# Mutations in a minibinder against UDP-glucose 4-epimerase

The target, UDP-glucose 4-epimerase from Pseudomonadota: MILITGSEGLVGRATIRALADRGISCRQFDIARDPGQDTRNERSLEAAVEGVDGVLHLAAVSRVVWAQRDPKLAQEVNVAATQKLVDTVIRQKTRPWMIFASSREVYGEQGSLPVHEDAELSPMNIYARSKVAGEQMVAAAREAGVVSNIVRLSNVYGCTRDHADRVVTAFAHTAALGGELRLDGPENMFDFTHVDDVARGLVALIEATQTGKILPPIHLLTGRGTTLQMLADLAGRVARKPVSARNAPSRTYDVARFYGDPSRAKELLGWQAEVDIETGFARLADNFFEEAEAKTSSLALA

The starting design, a 70-residue minibinder: MSKLKKGKPGRTFEMFDFKDDKSLKREIEEKLKEAEKLAKENKLEIALVSVFVAKENNFAIFVAYFRPAS

The two are predicted to dock like this:
């Protein structure tokens, strides 16, 4: 039995499916599922943690922009609630293991690419600071006998139900339905990692953690940088409707260029990304198109 | 917030900003004094202190671990 906080999110839904395929039971916990399933509520956390073998903590204010807009909420959810969850786990006599979902944002702007997990952390924004705090809390739980591990995620994509303001989702939607692509810094570059690959990596990390292994931080990513211009070109190639593009200035408070060294996950987990951005983007655009066609066919029959 | 219990192992976490190396040192010294006071009040002693520092971002985390006083 594994508790998954943030179970209704992009990564949570994919990980639950991957665990189910392995016959591993999950307890879901997400405010989107039930308002009482809120990581800020200590009694709800205690009830959720009771009897579990481990905790995968995904619940967060998960966007840099959202944390900038509401720093109090980011502190409550990403820092205070994470501390409450850690303390709840420590109080369990069985001592469930923990996996904390951190972010490539903890690296900040690095002097060279690719970024290795041993890079000195340089959190540039409220979101990144909150994730460093979470890493410190979860690692510190080891002093109380908790087996705990840290995974750092990059720019994850791959579901039509994801937030519409994530660039891969927005571009794939536009490729499917037509419209304008807005490139906030066409040379901005990220390591876009398909959610199905992330879910496989999390299953591998869960299995290692269940054996009692304490590992150094591991990022799950492709090792390939993709610019917004490359992504726009992909959108143009797979477009089902007319597409245009417009450049805009890049944001100054965010990391502009990132890709990571994926070798630690291969060495320690036997994991590597299998879905390249060309395949993953086309698949996402096709899924948007098919959903729109199904709606149109349904309305025509009514 | 850390909640220590008398005679029981525990830990505290504090995130803070600083301006320069001088103020960083002062903040760490102040937090250590506060941790020593908490330890005495709860019949504990400090087992370990850990400090994470992001100097280029003027951000730090202070962690104190407590064990029962002998």
């Amino acid at each position: 039995m594994i508790l998954i906080t943030g179970s209704e999110g992009l990564v949570g839904r994919a990980t639950i499916r991957a665990l189910a395929d392995r016959g591993i039971s999950c307890r879901q916990f997400d405010i989107a599922r039930d308002p009482g399933q809120d990581t800020r509520n200590e009694r709800s956390l205690e009830a959720a943690v009771e009897g579990v073998d481990g905790v995968l903590h995904l619940a967060a204010v998960s966007r840099v922009v959202w944390a900038q807009r509401d720093p109090k909420l980011a502190q409550e959810v990403n820092v205070a609630a994470t501390q409450k969850l850690v303390d709840t786990v420590i109080r369990q006599k069985t001592r469930p293991w923990m996996i904390f979902a951190s972010s490539r944002e903890v690296y900040g702007e690095q002097g060279s690419l690719p970024v290795h997990e041993d890079a000195e952390l340089s959190p540039m924004n409220i979101y990144a600071r909150s994730k460093v705090a979470g890493e410190q809390m979860v690692a510190a739980a080891r002093e109380a006998g908790v087996v705990s591990n840290i995974v750092r995620l990059s720019n994850v994509y791959g579901c039509t139900r994801d937030h519409a303001d994530r660039v891969v989702t927005a571009f794939a939607h536009t490729a499917a339905l037509g419209g304008e692509l807005r490139l906030d810094g066409p040379e901005n570059m990220f390591d876009f990692t398909h959610v199905d690959d992330v879910a496989r990596g999390l299953v591998a990390l869960i299995e290692a953690t269940q054996t009692g292994k304490i590992l150094p931080p591991i990022h799950l990513l492709t090792g390939r940088g993709t610019t917004l211009q490359m992504l726009a070109d992909l959108a143009g190639r797979v477009a089902r409707k007319p597409v245009s593009a417009r450049n805009a200035p890049s944001r100054t408070y965010d990391v502009a260029r990132f890709y990571g060294d994926p070798s630690r996950a291969k060495e320690l987990l036997g994991w590597q990304a299998e879905v390249d951005i060309e395949t993953g983007f086309a698949r996402l655009a096709d899924n948007f198109f098919e959903e729109a066609e199904a709606k149109t066919s349904s309305l025509a029959l009514a | 917030m850390s909640k220590l219990k008398k005679g029981k192992p525990g830990r505290t976490f504090e995130m803070f900003d600083f301006k320069d190396d001088k103020s960083l040192k002062r903040e760490i010294e102040e937090k250590l004094k506060e941790a020593e006071k908490l330890a005495k009040e709860n019949k504990l002693e400090i087992a370990l202190v850990s400090v994470f520092v992001a100097k280029e971002n003027n951000f730090a985390i202070f962690v104190a671990y407590f064990r029962p006083a002998s």

The binder lays three strands across the target's helices. There the target offers a largely nonpolar surface around V132, A133, M137 and A140, flanked by R129 and the L121 to M124 loop on one side and by Q83, D87 and R91 on the other. The structures are computed, and every effect on binding is judged from the modelled interface rather than measured. Each trial mutates one binder residue in the baseline, the best design so far.

## Trial 1: F13->L

What happens when leucine replaces phenylalanine on the first strand?

F13->L is predicted to bind more tightly and becomes the baseline. F13 rests against the target's M137, while leucine reaches both M137 and A133, suggesting that a smaller, branched side chain fits this helix face better. Contacts shift elsewhere too: the binder's R11 gains a backbone hydrogen bond to target Q83, and its N57 loses a bond to the backbone of target P123.

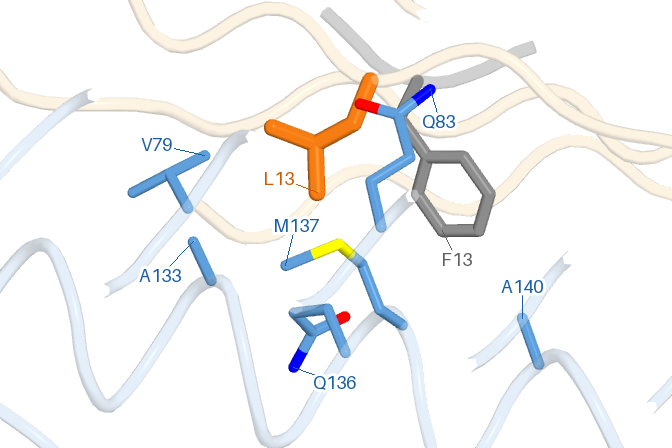
F13->L, with the old side chain in gray, the new one in orange and target residues, including A133 and M137, in blue. Each close-up shows one of several predicted models, with close polar atoms joined by dashes; the text counts only contacts that most of the models share.

## Trial 2: V63->L

How does a longer nonpolar side chain fare on the third strand?

With V63->L, predicted binding tightens, and the mutation is kept. Valine only grazes the target's Q136 and A140, whereas leucine settles against both and against M137. The extra carbon probably closes a gap, outweighing the contacts lost by the binder's S2 and M15.

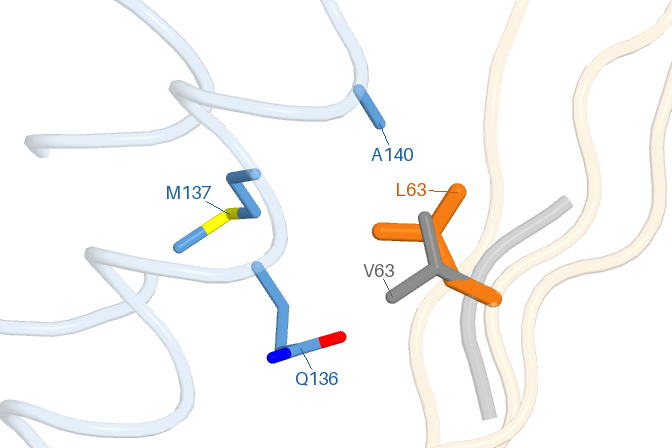
V63->L beside target Q136, M137 and A140.

## Trial 3: M1->Q

Does a polar residue at the start of the chain matter?

M1->Q leaves predicted binding about the same, so the baseline stands. Neither residue makes a lasting contact with the target, which likely explains the indifference.

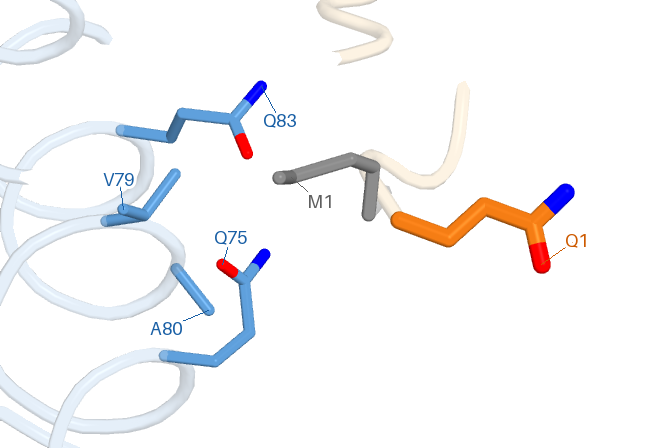
M1->Q with target Q75, V79 and Q83.

## Trial 4: L13->R

What does a positive charge do at position 13?

L13->R is predicted to bind far more weakly and is dropped. Leucine lies against the target's M137, but the variant cannot be placed reliably, so its contacts are unknown. A plausible cause is the cost of taking arginine's charge out of water and into a nonpolar patch.

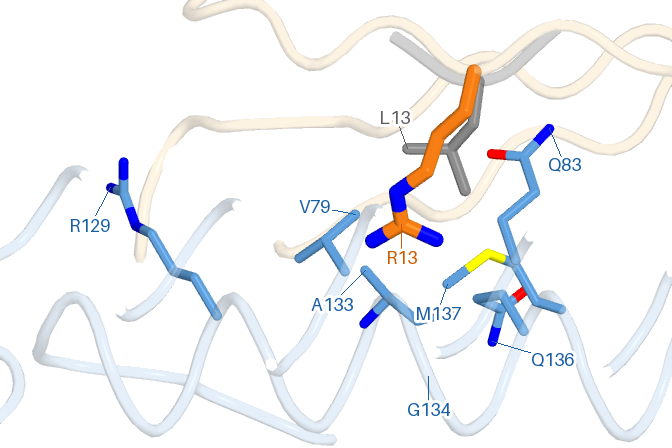
L13->R laid onto the earlier design's pose, near target R129, A133 and M137.

## Trial 5: Y65->F

What follows from removing the hydroxyl of Y65?

Y65->F is expected to bind about as tightly as the baseline, which keeps its tyrosine. That ring touches the target's A140, while phenylalanine meets I90, E143 and A144. The hydroxyl appears dispensable.

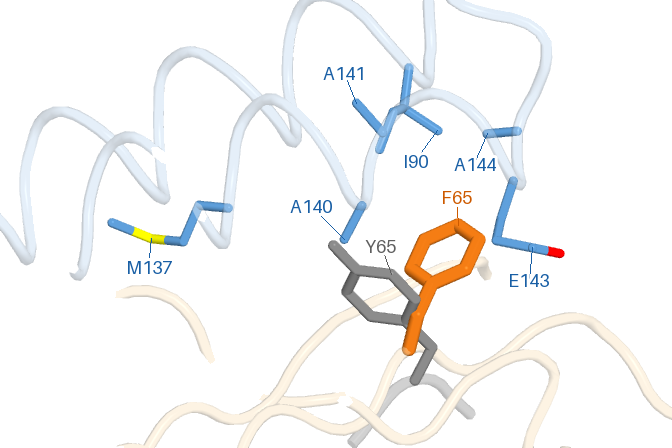
Y65->F among target I90, A140, E143 and A144.

## Trial 6: L63->E

How does position 63 respond to an acid?

Predicted binding is far weaker with L63->E, so leucine stays. Leucine covers the target's Q136, M137 and A140, while the glutamate variant has no dependable modelled position. Burying a carboxylate there with no positive partner is probably costly.

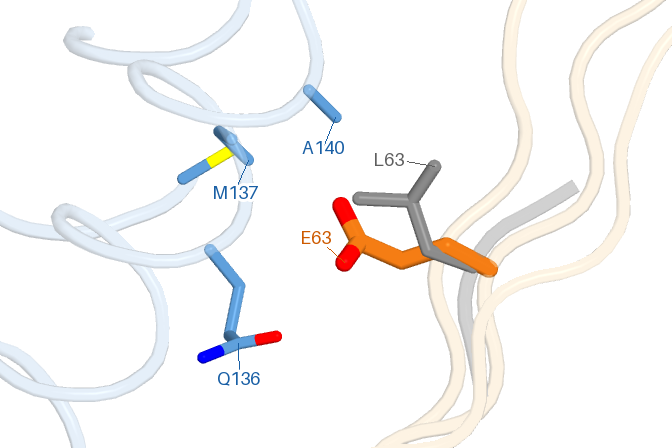
L63->E superimposed on the earlier design's pose, with target Q136, M137 and A140.

## Trial 7: E56->R

What comes of reversing a charge in the loop between the second and third strands?

E56->R is predicted to bind more tightly and is carried forward. Glutamate merely brushes the target's S122, and arginine's contacts with E109, Q110, E120 and S122 are also faint. Packing explains little here, but a positive charge may suit the neighborhood of the acidic E109 and E120.

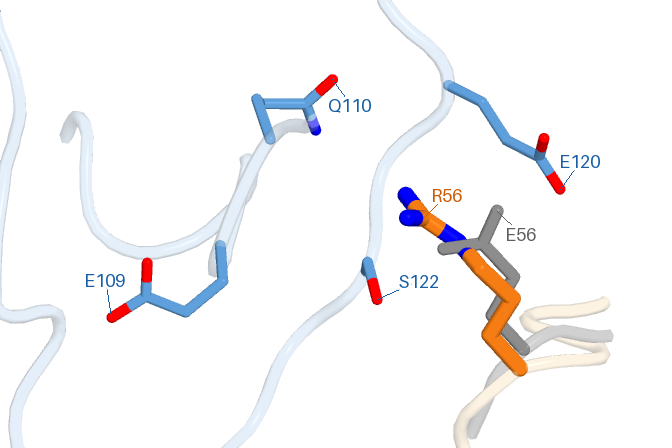
E56->R near target E109, Q110, E120 and S122.

## Trial 8: M15->Y

What if an aromatic ring takes the place of M15?

The prediction for M15->Y is weaker binding, and methionine remains. Methionine leans on the target's R129; tyrosine touches A133 instead, while the binder's M1 picks up target V79. The rigid ring may follow this surface less well than a flexible chain.

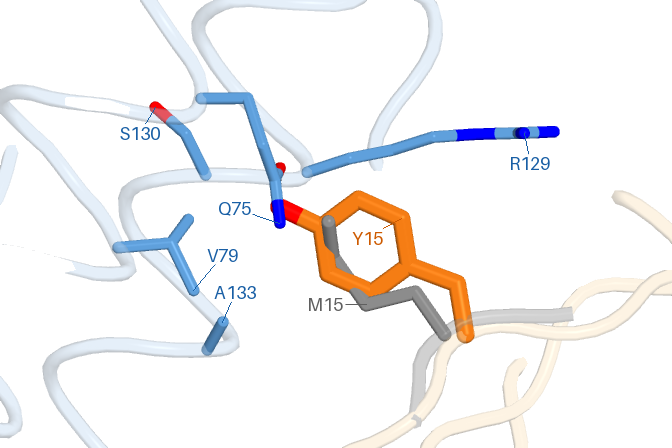
M15->Y with target V79, R129 and A133.

## Trial 9: L63->K

How does lysine compare with leucine at position 63?

L63->K is predicted to bind more weakly and is set aside. Lysine touches the target's Q136 and hydrogen bonds to it, but gives up leucine's contacts with M137 and A140. Taken with the glutamate result, this suggests that the site prefers nonpolar coverage to either charge.

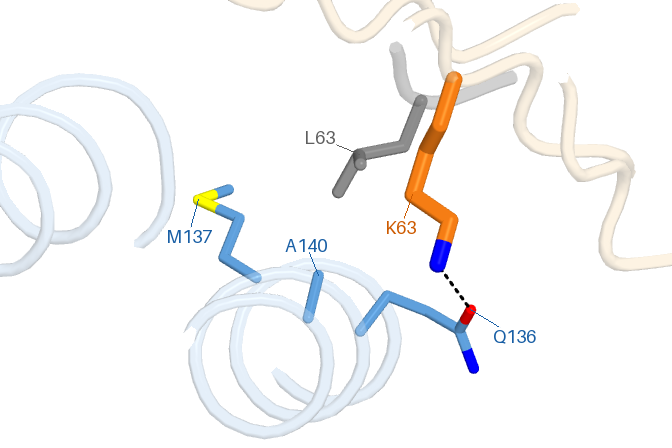
L63->K facing target Q136, M137 and A140.

## Trial 10: S2->M

What does a larger side chain do at position 2?

Predicted binding is essentially unchanged by S2->M, and serine stays. Serine skims the target's Q83 and D87, while methionine lies against Q83 and K84. Added contact from a presumably mobile chain end seems to count for little.

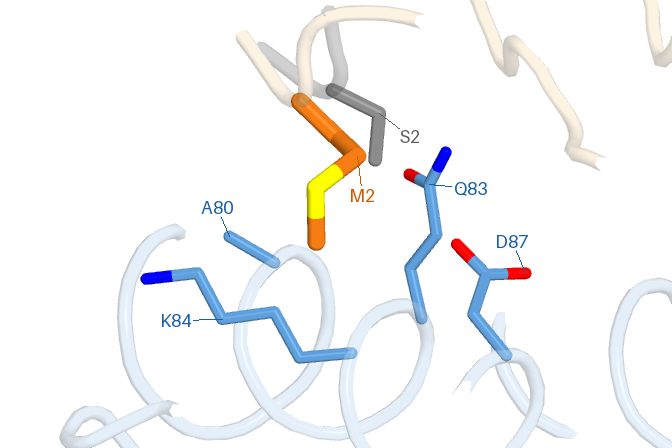
S2->M near target Q83, K84 and D87.

## Trial 11: N57->Y

What happens when the loop's asparagine becomes tyrosine?

N57->Y weakens predicted binding and is not kept. Asparagine hydrogen bonds to the target's S122 and the backbone of P123. Tyrosine spreads over S122, P123 and M124 but makes neither bond. The binder's F52 shifts from target Q136 toward P123, and its A54 loses P123. These losses apparently outweigh a new salt bridge between binder R56 and target E109.

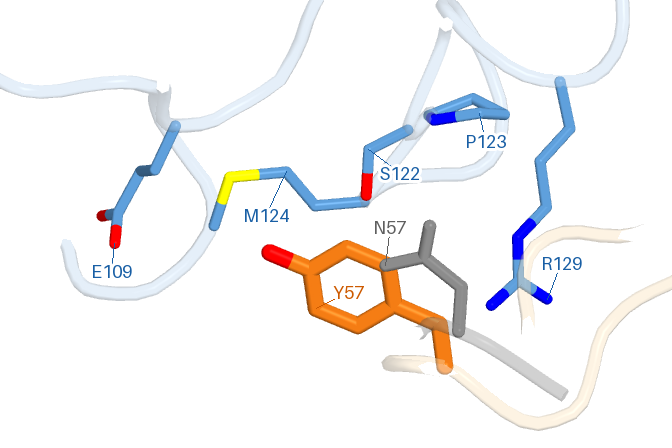
N57->Y alongside target S122, P123 and M124.

## Trial 12: D17->E

Does the length of the acid at position 17 matter?

D17->E is predicted to bind about equally well, leaving the baseline as it is. Both acids form a salt bridge with the target's R129, whose long side chain can probably adjust to either.

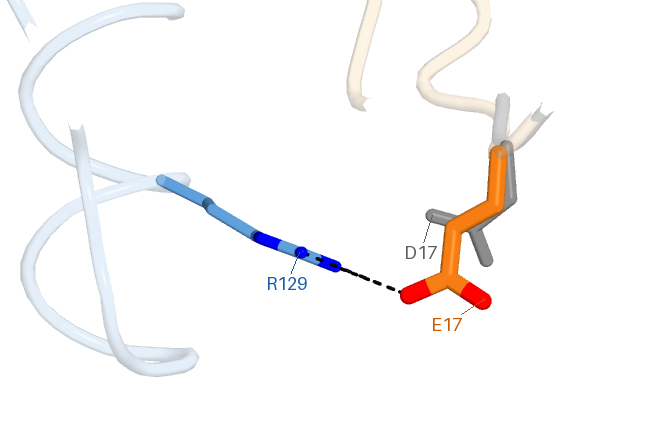
D17->E opposite target R129.

## Trial 13: L63->M

How does methionine fare at position 63?

Computed binding holds level with L63->M, so leucine is retained. Methionine covers the same target residues, Q136, M137 and A140. The position seems to need a nonpolar side chain with more reach than valine, branched or not.

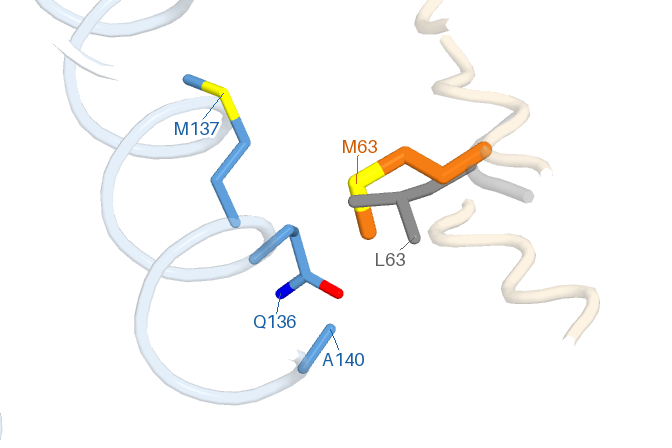
L63->M with target Q136, M137 and A140.

## Trial 14: R11->I

What if isoleucine replaces arginine on the first strand?

R11->I is predicted to bind far more tightly and becomes the baseline. Arginine contacts the target's Q83 and V86 and forms a salt bridge with D87. Isoleucine gives up that bridge, keeps the other contacts and adds M137, while its backbone hydrogen bonds to Q83 and D87.

Nearby, the binder's P9 now rests on target I90 and bonds through its backbone to R91, and the binder's K5 pairs with target E46. Isoleucine is compact and favors strands, so it may seat this whole stretch more snugly against the helix.

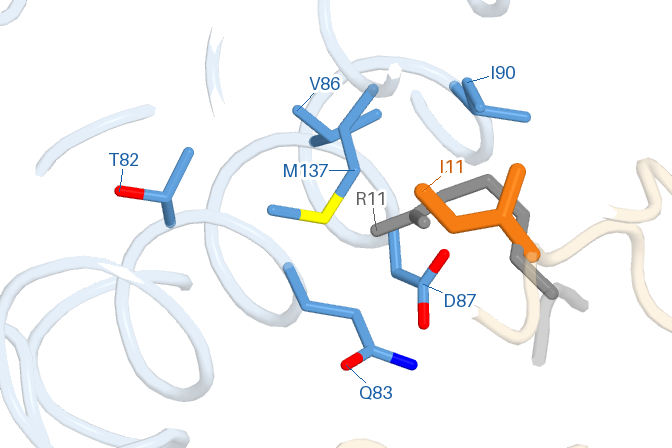
R11->I among target Q83, V86, D87 and M137.

## Trial 15: L13->M

What does an unbranched side chain do at position 13?

L13->M makes little difference to predicted binding and is not adopted. Both residues touch the target's A133 and M137. A medium-sized nonpolar chain appears to suit this spot better than phenylalanine's ring or arginine's charge.

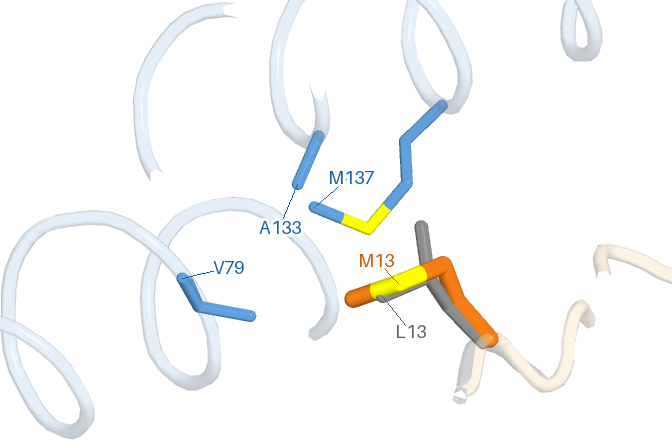
L13->M beside target V79, A133 and M137.

## Trial 16: I11->M

How does methionine compare with isoleucine at position 11?

Predicted affinity is similar for I11->M, and isoleucine stays. The backbone bonds to the target's Q83 and D87 persist, as does packing against V86 and M137, while the side chain trades Q83 for A140. Nonpolar character therefore seems to matter more than branching.

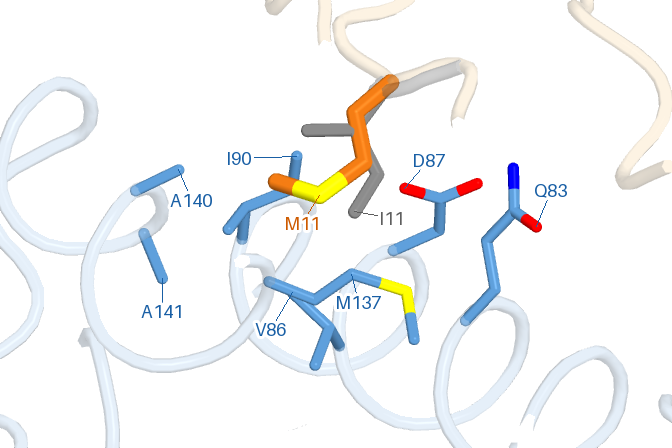
I11->M with target Q83, V86, D87, M137 and A140.

## Trial 17: L48->Y

What comes of placing tyrosine at position 48 on the second strand?

L48->Y is predicted to bind much like the baseline, which keeps leucine. Either side chain rests on the target's A140 and E143, so there seems to be room for a ring but no reward. A new backbone hydrogen bond from binder S2 to target Q83 brings no evident benefit.

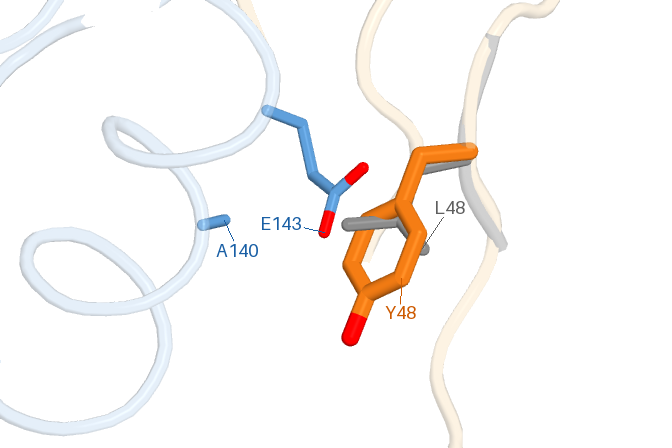
L48->Y next to target A140 and E143.

## The resulting design

The best design carries R11->I/F13->L/E56->R/V63->L and is predicted to bind far more tightly than the start, with a confidently modelled interface.

Its sequence: MSKLKKGKPGITLEMFDFKDDKSLKREIEEKLKEAEKLAKENKLEIALVSVFVAKRNNFAIFLAYFRPAS

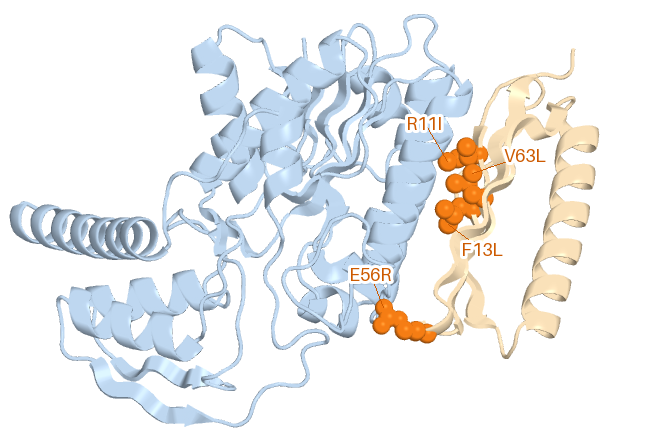
The final complex, with the target in pale blue, the binder in pale orange and side chains that differ from the start as orange spheres.

## What does this target want from a binder?

The predictions favor medium-sized nonpolar side chains at binder positions 11, 13 and 63, gathered around the target's M137: isoleucine at 11 and leucine at 13 and 63, with methionine comparable at each. The binder's F52, F59 and I61 extend this packing toward target P123 and V132, though no trial tests them.

Around that core, they favor an acid at 17 for target R129, asparagine at 57 for target S122, and arginine over glutamate at 56, near target E109. Positions 1, 2, 48 and 65 tolerate the mutations tried.

They disfavor charge in the core, above all arginine at 11 or 13 and glutamate at 63, and also lysine at 63. Valine seems too short at 63, and the aromatic rings tried at 13, 15 and 57 all give weaker predicted binding.